Biochemist: The target is a 4'-phosphopantetheinyl transferase domain-containing protein from the Patescibacteria group, perhaps one domain of it. Enzymes of this family transfer a phosphopantetheine arm from coenzyme A onto carrier proteins. The binder is a nanobody, and both chains are numbered straight through from their first residue.
Target sequence: MLGIDLVYLPEFEKKLKTFSLERIFLPHELSQNKSKESLVGIFAAKEAFFKAIGKKEDWLSVWIEKNKYGKPEIKTLLFDNKKIEVSISHAGEYVIAIVMIND
Starting binder sequence: QVQLVESGGGLVQAGGSLRLSCAASGITFGINLSAWYRQDPGKQRALVARINIDGIPSYDDSVKGRFTISRDNAKNTVHLQMNSLKPEDTAVYYCNALDQWKGELYWGQGTQVTVSS

The two are predicted to dock like this:
């Protein structure tokens, strides 16, 4: 399964005016990620994840952690029997995330 | 220490009902995500139902309309009411909870449900 998401940072910021951060991000994610660039990366990764599974789920059922090398990893309540890979890239005011999910 | 303890499993005839309970210590269900999974013999665990911090449930398609997940914040428990049980519902049922502040997922020991025809 494959998903990709492209986010324009100013449009992400407009969405935040209608939602609180706690509806999208775990407190754990907010404590580990202080910049808007980091948070938009997590948002793009969650969107790409939902596109990969072909279905929108609760934002808080999926979260991103960094391994000991600082590389992002996706964790989820939705299953525990699949390999999930993610890559996030930033350029200017754009963020792109790619998610691959394999059995 | 976080501990989750499932109870309420057992043997029941097809068409019957069971109510599973998950009691927590060291973690509070009312502020954390939780779910019920089941594991068939020789298979990996599969999601059955989950409940978010707002109390909104979600179900696997195979159990919709038959199973109901609920949370009792006063008792710090999560429940799975299983109605119209089928032999294919036979599995070990596990509860879990996500500690949102640590990003850590905790599992119970499991409770056996056996549905005879």
């Amino acid at each position: 399964m494959l998903g990709i998401d492209l986010v324009y940072l100013p449009e992400f910021e407009k969405k935040l005016k209608t939602f609180s951060l706690e509806r999208i991000f775990l407190p754990h994610e907010l404590s580990q990620n202080k910049s808007k660039e980091s948070l938009v990366g997590i948002f793009a990764a969650k969107e790409a994840f939902f596109k990969a599974i072909g279905k929108k789920e609760d934002w808080l059922s999926v979260w991103i952690e960094k391994n000991k090398y600082g590389k992002p990893e996706i964790k989820t309540l939705l299953f525990d029997n699949k390999k999930i890979e993610v890559s996030i890239s930033h350029a200017g005011e754009y963020v792109i995330a790619i998610v691959m999910i394999n059995d | 220490q976080v501990q989750l303890v499932e109870s309420g499993g057992g043997l029941v005839q097809a068409g019957g009902s069971l109510r599973l309970s998950c009691a927590a210590s060291g973690i509070t269900f009312g502020i954390n995500l939780s779910a019920w999974y089941r594991q068939d013999p020789g298979k990996q665990r599969a999601l059955v139902a989950r409940i978010n911090i707002d109390g909104i449930p979600s179900y696997d398609d195979s159990v919709k309309g038959r199973f109901t997940i609920s949370r009792d914040n006063a008792k710090n428990t999560v429940h799975l009411q299983m109605n119209s049980l089928k032999p294919e519902d036979t599995a070990v049922y596990y509860c879990n909870a996500l500690d949102q502040w640590k990003g850590e997922l905790y599992w119970g020991q499991g409770t056996q449900v056996t549905v005879s025809s």
Where on the target is the site?

Structural biologist: It is a mixed patch. Target Pro27, His28, Leu60 and Ser61 lie in helices, Trp63 and Glu65 in strands, and Leu26, Glu57, Asp58, Leu77, Leu78, Phe79, Asp80 and Asn81 in loops. So there is a greasy centre with acidic residues around it. The structures and binding effects discussed here are plausible, but they are all computed, and none has been measured. The starting binder has no reliably predicted pose, so its own contacts can't be named.

Biochemist: Take N52V first, in CDR2. Asn52 is polar and has no dependable contact to lose. Sort the substitution into one of three bins: predicted stronger binder, weaker binder, or no change.

Structural biologist: Weaker binder, by prediction, so Asn52 stays. Val52 has no trustworthy contacts either. Valine gives up asparagine's hydrogen-bonding ability, which may matter here, but no contact proves it.

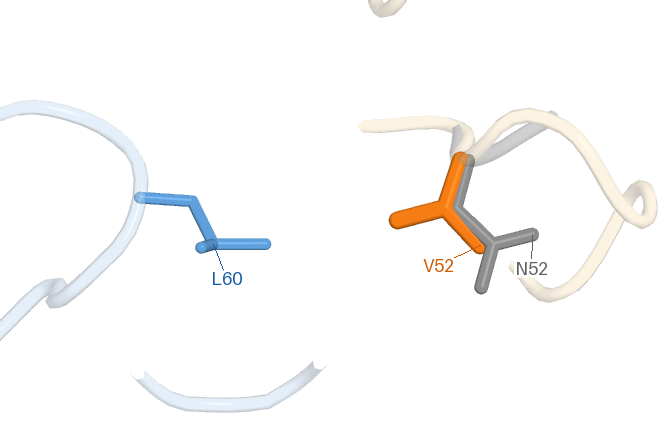
N52V in close-up, with the old binder laid onto the new pose: old side chain gray, new one orange, target Leu60 blue. Here and below, any dashes link polar atoms that lie close in one sampled model; the discussion ignores those that don't recur across predictions.

Biochemist: Next is K102T in CDR3, which swaps a long, charged side chain for a short, polar one. Lys102 has no assigned partner. Does the K102T variant show enhanced predicted affinity over the running best?

Structural biologist: No, diminished in the prediction. Lys102 is kept. The pose remains uncertain, so the loss has no explanation in the contacts.

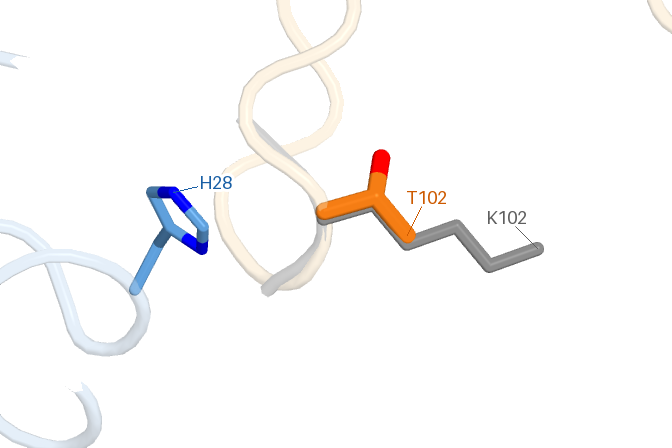
Close-up of K102T with target His28.

Biochemist: One position earlier in CDR3, W101Q replaces a large aromatic with a polar amide. Trp101 also lacks a contact we can rely on. Could W101Q weaken the modelled interaction with the target?

Structural biologist: Yes, it likely weakens it, and Trp101 stays. Gln101 settles nowhere with confidence. The likely cost is the broad aromatic surface, which glutamine can't replace.

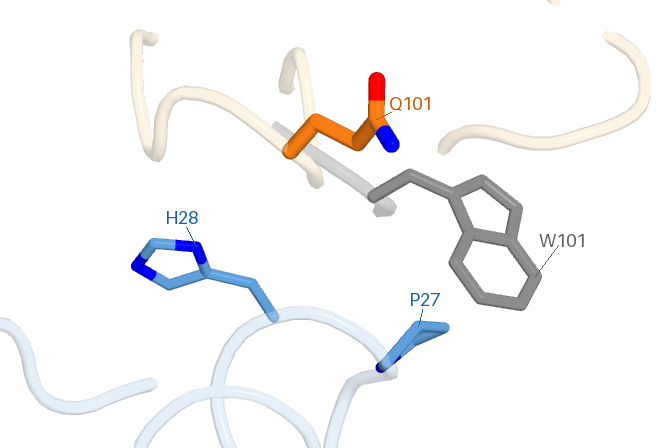
Close-up of W101Q with target Pro27 and His28.

Biochemist: Now four substitutions together: L33V in CDR1, I53Y and S58H in CDR2, and Q100Y in CDR3. None of the old residues has a defined contact. True or false: this mutant would cost the binder some of its predicted binding.

Structural biologist: True, binding is lost in the prediction, and all four are dropped. None of the new residues gains a reliable contact, and the mutant can't show which substitution does the harm.

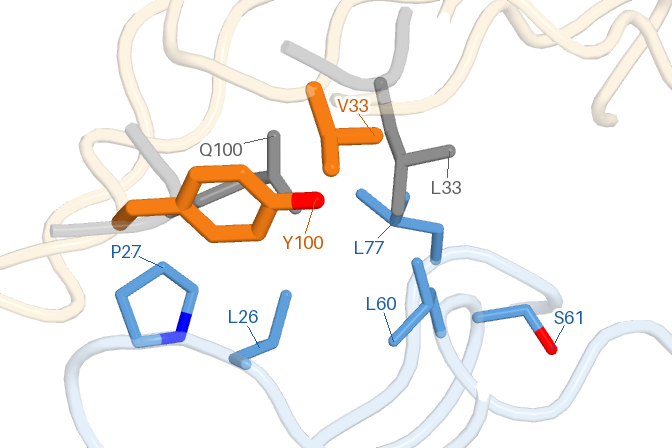
Close-up of Q100Y and L33V with target Leu26, Pro27, Leu60, Ser61 and Leu77.

Biochemist: L98F, in CDR3, trades one hydrophobic side chain for a larger, aromatic one. Leu98's surroundings are still unresolved. Stronger, weaker or unchanged, as predicted?

Structural biologist: Weaker, so Leu98 remains. Phe98 has no firm placement. Both side chains are greasy, so size or shape is the likelier problem.

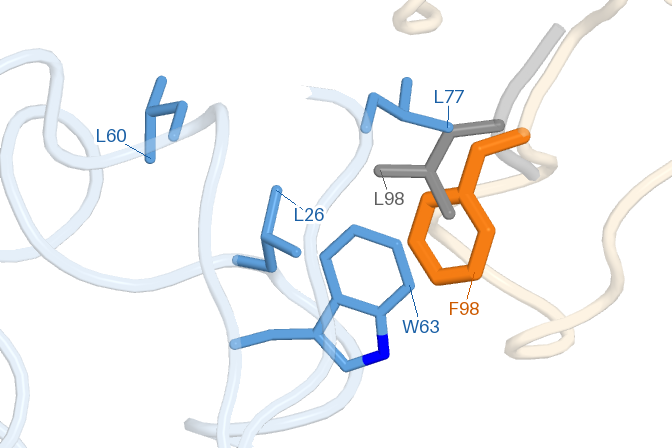
Close-up of L98F with target Leu26, Leu60, Trp63 and Leu77.

Biochemist: R50N in CDR2 removes a positive charge and much of the side chain's length. Arg50 has no contact we can trust. Is the computed affinity enhanced over the running best?

Structural biologist: No, it is diminished, and Arg50 stays for now. Asn50 is still polar but shorter, and may simply reach less. The uncertain pose allows no firmer reading.

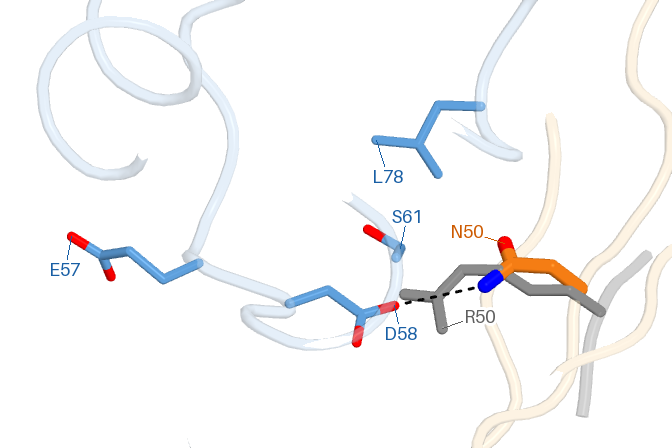
Close-up of R50N with target Glu57, Asp58, Ser61 and Leu78.

Biochemist: Another group: L33V in CDR1, I53Y in CDR2, and N96D and K102Q in CDR3. Again the old residues have no established partners. Could the combination weaken the predicted interaction?

Structural biologist: Yes, it likely does, and none of it is carried forward. The new residues have no dependable contacts. N96D and K102Q together make the loop more negative, which may suit an acidic site poorly, but the blame can't be divided.

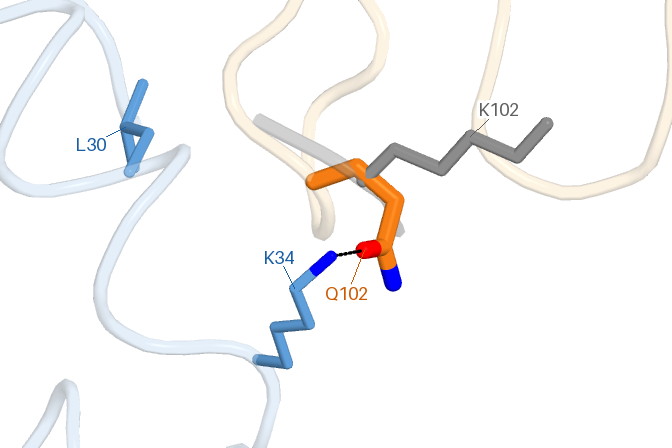
Close-up of K102Q, with the old binder laid onto the new pose, and target Leu30 and Lys34.

Biochemist: G103E puts a long, acidic side chain where CDR3 has none. Gly103 has no defined contact. True or false: the change would cost some predicted binding.

Structural biologist: True, there is a predicted loss, and Gly103 stays. Glu103 finds no reliable partner. Either its bulk or its negative charge could be at fault.

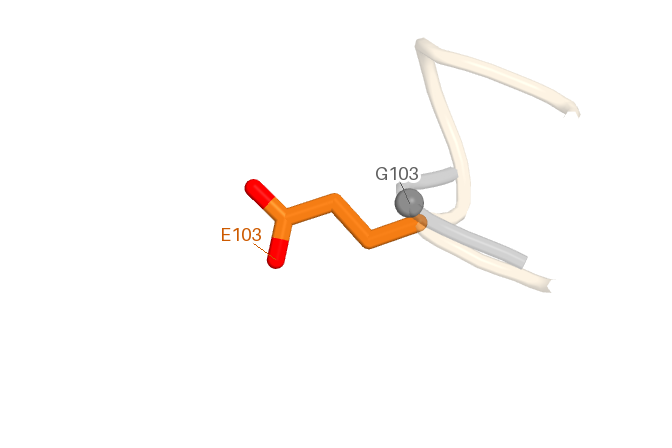
Close-up of G103E, with the old binder laid onto the new pose and no target residue near enough to be drawn.

Biochemist: Then G103T at the same position is a useful comparison, being smaller and uncharged. Which bin does the prediction put it in?

Structural biologist: Weaker binder again, and glycine is retained. Thr103 has no settled contact. Since an uncharged side chain also loses, charge alone is unlikely to be the whole problem; having any side chain here may be unwelcome.

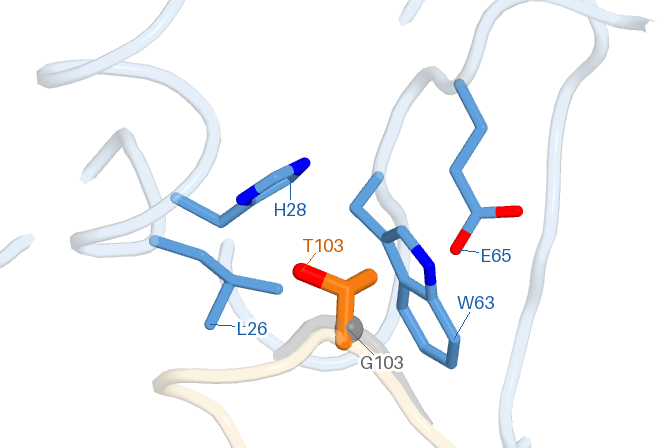
Close-up of G103T with target Leu26, His28, Trp63 and Glu65.

Biochemist: D54H in CDR2 replaces an acid with an aromatic ring. Asp54 has no known partner. Does the variant show enhanced predicted affinity?

Structural biologist: No, diminished, so Asp54 stays. His54 isn't confidently placed, and the contacts offer no reason for the drop.

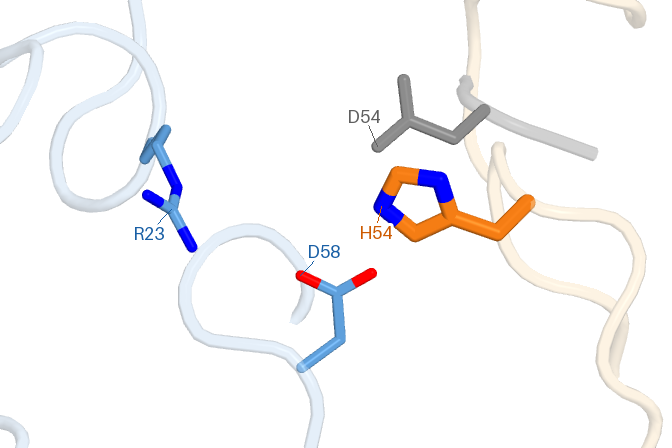
Close-up of D54H with target Arg23 and Asp58.

Biochemist: K102Q came up earlier in a group. Here it is alone, with Lys102 still lacking a reliable contact. Could it weaken the modelled interaction by itself?

Structural biologist: Yes, it likely does, and lysine stays. Gln102 keeps much of the length but loses the positive charge, as Thr102 did. That charge may help near an acidic surface, though no contact confirms it.

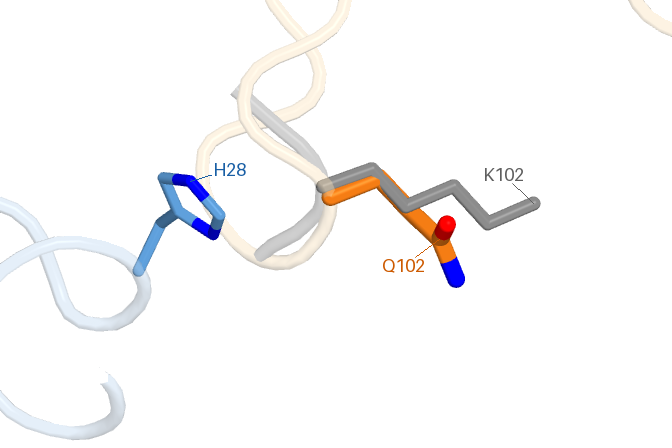
Close-up of K102Q, made alone, with target His28.

Biochemist: The next mutant joins D54E in CDR2 to L98R, K102F and G103T in CDR3. The old residues have no contacts to cite. True or false: it would cost the binder some predicted binding.

Structural biologist: True, binding is predicted to fall, and the running best is unchanged. None of the four new residues is reliably placed. L98R puts a charge where a greasy residue was, a plausible fault, but the four effects can't be separated.

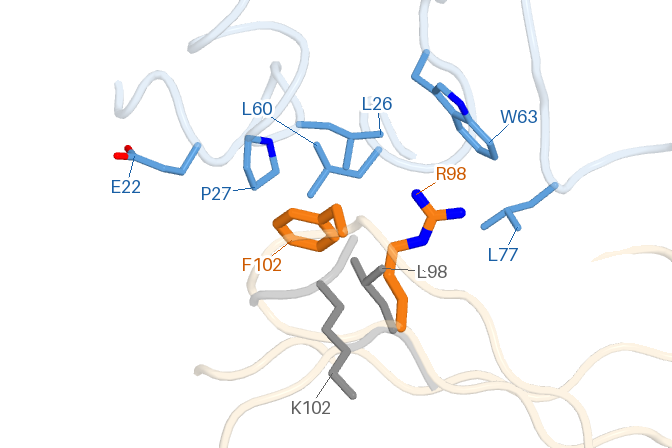
Close-up of L98R and K102F, with the old binder laid onto the new pose, and target Glu22, Leu26, Pro27, Leu60, Trp63 and Leu77.

Biochemist: Back to CDR2 with R50L, which swaps the charged side chain for a compact, greasy one. Arg50 still has no trustworthy contact. Predicted stronger, weaker or unchanged?

Structural biologist: Stronger binder, by a large margin in the prediction. R50L joins the running best. The binder now has a confident pose, with Leu50 packed against target Leu77. A greasy side chain probably suits that neighbour better than arginine or asparagine.

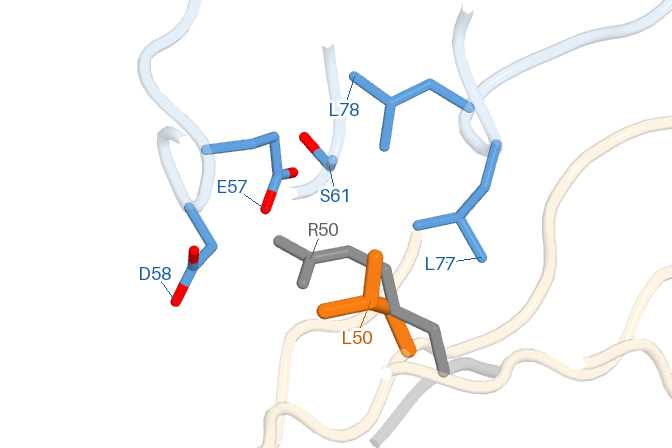
Close-up of R50L with target Glu57, Asp58, Ser61, Leu77 and Leu78.

Biochemist: With a pose to read, L33S in CDR1 looks drastic. Leu33 packs on target Asp58, Leu60, Ser61 and Leu77, and serine is small and polar. Is the predicted affinity enhanced over the running best?

Structural biologist: Yes, plainly enhanced, and Ser33 is carried forward. It makes only slight contact with Leu77. Elsewhere, the binder's Leu98 now packs on Leu77, and the backbone of Lys102 hydrogen-bonds to His28. In exchange, Tyr37 loses a hydrogen bond to the backbone of Leu78, Ser58 loses one to Glu57, and Gln100 no longer packs on Leu26. The smaller side chain may let the binder settle differently.

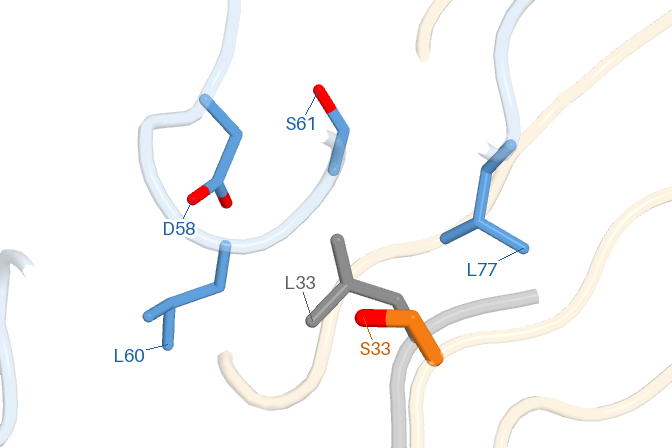
Close-up of L33S with target Asp58, Leu60, Ser61 and Leu77.

Biochemist: Next, I53M and D54V in CDR2 with L98A and K102N in CDR3. Ile53 packs on Leu60, Asp54 has no steady contact, Leu98 packs on Leu26, Trp63 and Leu77, and Lys102 has its backbone bond to His28. Could this mutant weaken the predicted interaction?

Structural biologist: Yes, and heavily, so all four are rejected. Met53 still packs on Leu60 and Val54 still has no steady partner. Ala98 keeps Trp63 and Leu77 but loses Leu26, while Asn102 has only faint contact with His28 and Glu65. A new salt bridge from the binder's Glu104 to target Lys75 doesn't make up for it. Alanine's smaller greasy surface is a likely contributor, though the group hides its share.

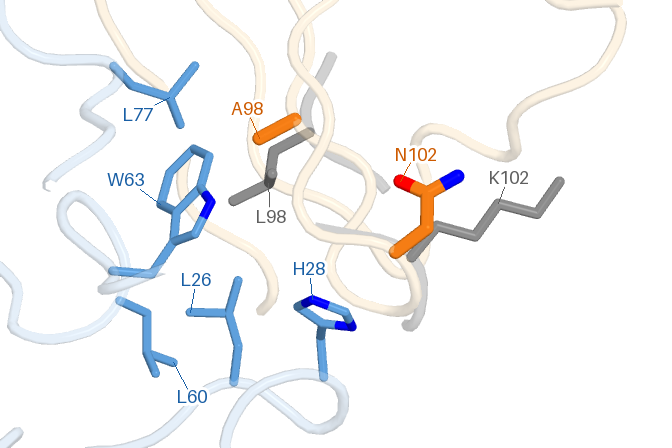
Close-up of L98A and K102N with target Leu26, His28, Leu60, Trp63 and Leu77.

Biochemist: Now N52D, I53L and S58T in CDR2 with L105F in CDR3. Asn52 hydrogen-bonds to Asp58, Ile53 packs on Leu60, Ser58 has no steady contact, and Leu105 only just meets Thr76 and Leu77. True or false: predicted binding would be lost.

Structural biologist: True, with a large predicted loss, and the running best stands. The confident pose disappears, so there are no new contacts to read. N52D would set one acid near another, Asp58, which is a reasonable suspicion but not an isolated cause.

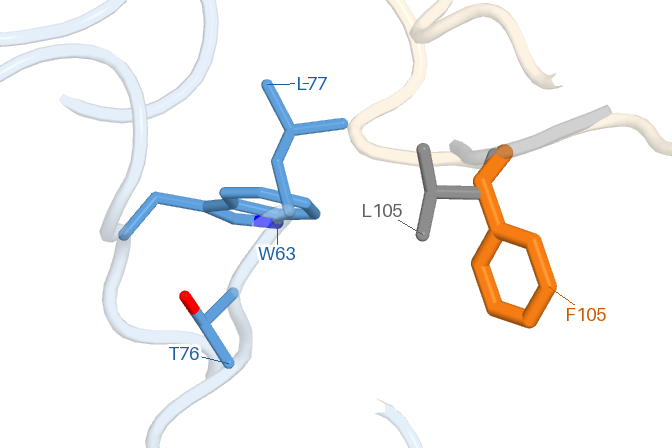
Close-up of L105F, with the variant laid onto the earlier design's pose, and target Trp63, Thr76 and Leu77.

Biochemist: This one brings back N52V and K102T, with F29L in CDR1 and I53T in CDR2. Phe29 has no steady contact, Asn52 hydrogen-bonds to Asp58, Ile53 packs on Leu60, and the Lys102 backbone bonds to His28. Which bin, by prediction?

Structural biologist: Stronger binder, plainly so, and all four are carried forward. Leu29 still has no steady contact. Val52 packs on Asp58 and Leu60, while Thr53 has only a light touch on Leu60. Thr102 keeps the backbone bond to His28, as a backbone contact can when the side chain changes. Val52 may take over some of the greasy contact with Leu60, but the gain belongs to the group.

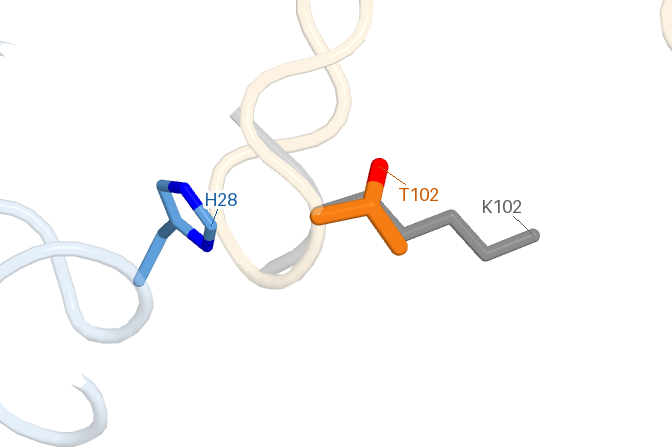
Close-up of K102T, made within the group, with target His28.

Biochemist: L50Y returns to the position that packs on Leu77, offering an aromatic ring with a hydroxyl. Does it show enhanced predicted affinity over the running best?

Structural biologist: No, comparable, so Leu50 is kept. Tyr50 hydrogen-bonds to Asp58 and packs on Asp58, Ser61 and Leu78. Val52 gains packing on Ser61 but loses it on Asp58, and Leu98 loses its packing on Leu77. The new contacts and the lost ones probably offset each other.

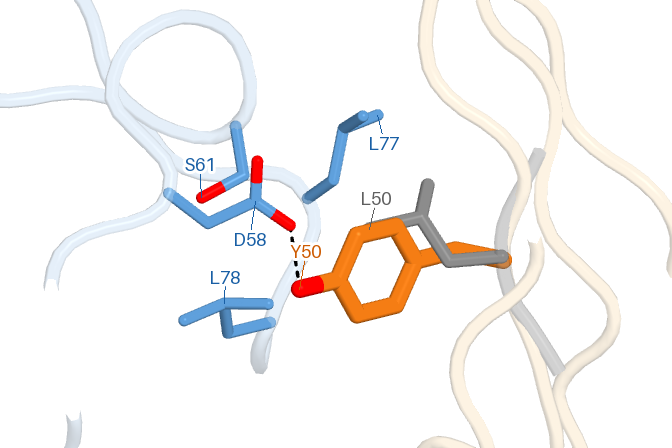
Close-up of L50Y with target Asp58, Ser61, Leu77 and Leu78.

Biochemist: Then V52N and D54E in CDR2, with T102V and G103L in CDR3. Val52 packs on Asp58 and Leu60, Asp54 has no steady contact, the Thr102 backbone bonds to His28, and Gly103 lies lightly against His28, Trp63 and Glu65. Could this weaken the predicted interaction?

Structural biologist: Yes, by a large margin, and none of it is kept. The confident pose is lost, so no new contacts can be assigned. Leucine's bulk at 103 may crowd the loop, in line with the earlier glutamate and threonine results, but the group prevents a firm verdict.

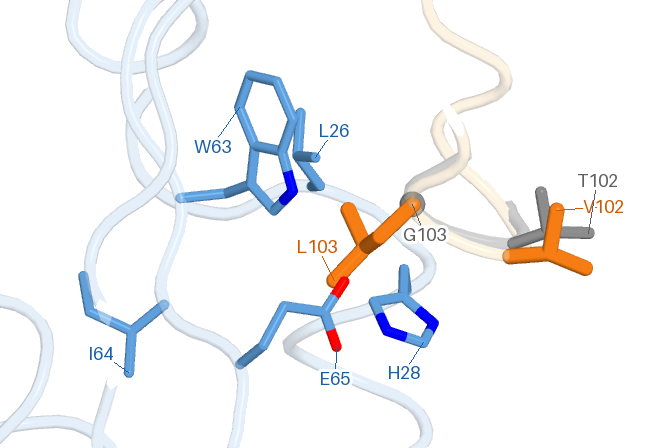
Close-up of G103L and T102V, with the variant laid onto the earlier design's pose, and target Leu26, His28, Trp63, Ile64 and Glu65.

Biochemist: So which design is the best overall?

Structural biologist: The one carrying F29L, L33S, R50L, N52V, I53T and K102T. It is predicted to bind far better than the starting binder, and its pose is confident.
Final binder sequence: QVQLVESGGGLVQAGGSLRLSCAASGITLGINSSAWYRQDPGKQRALVALIVTDGIPSYDDSVKGRFTISRDNAKNTVHLQMNSLKPEDTAVYYCNALDQWTGELYWGQGTQVTVSS

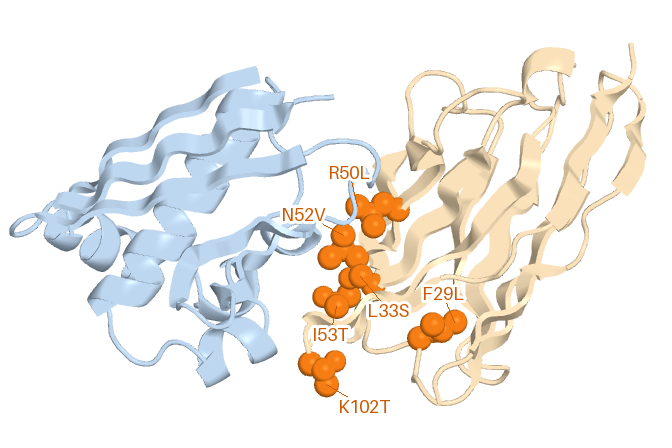
The whole final complex, with the target pale blue, the binder pale orange, and the side chains that differ from the start shown as orange spheres.

Biochemist: What does this target want from a binder?

Structural biologist: The predictions favor a greasy centre. Position 50 wants a hydrophobic or aromatic side chain: leucine packs on Leu77, tyrosine does about as well, and asparagine fails in the starting design. Leu98, packed on Leu26, Trp63 and Leu77, is best left alone. Phenylalanine loses on its own, and arginine and alanine lose within groups. Trp101 should stay aromatic, as it packs on Pro27 and its backbone bonds to His28.

Biochemist: And the positions that depend on context?

Structural biologist: Valine at 52 loses alone in the starting design but belongs to a winning group later, where it packs on Asp58 and Leu60. Threonine at 102 follows the same pattern, with its backbone bonded to His28. Serine at 33 wins alone, although it touches little.

Biochemist: What about the edge of the site?

Structural biologist: There the framework contributes. Arg45 forms a salt bridge with Asp80, so a positive charge fits. Tyr37 hydrogen-bonds to the backbone of Leu77 and Phe79, Leu47 packs on Leu78, and Trp107 packs on Asp80. None of these was varied, so keeping them is a sensible default, not a tested rule.

Biochemist: And what should be avoided?

Structural biologist: Any side chain at 103, since glutamate and threonine each lose alone and leucine loses in a group. Asp54 is also better kept, though it has no steady contact to explain why. Extra acid near Asp58 looks risky, but that rests on a grouped result.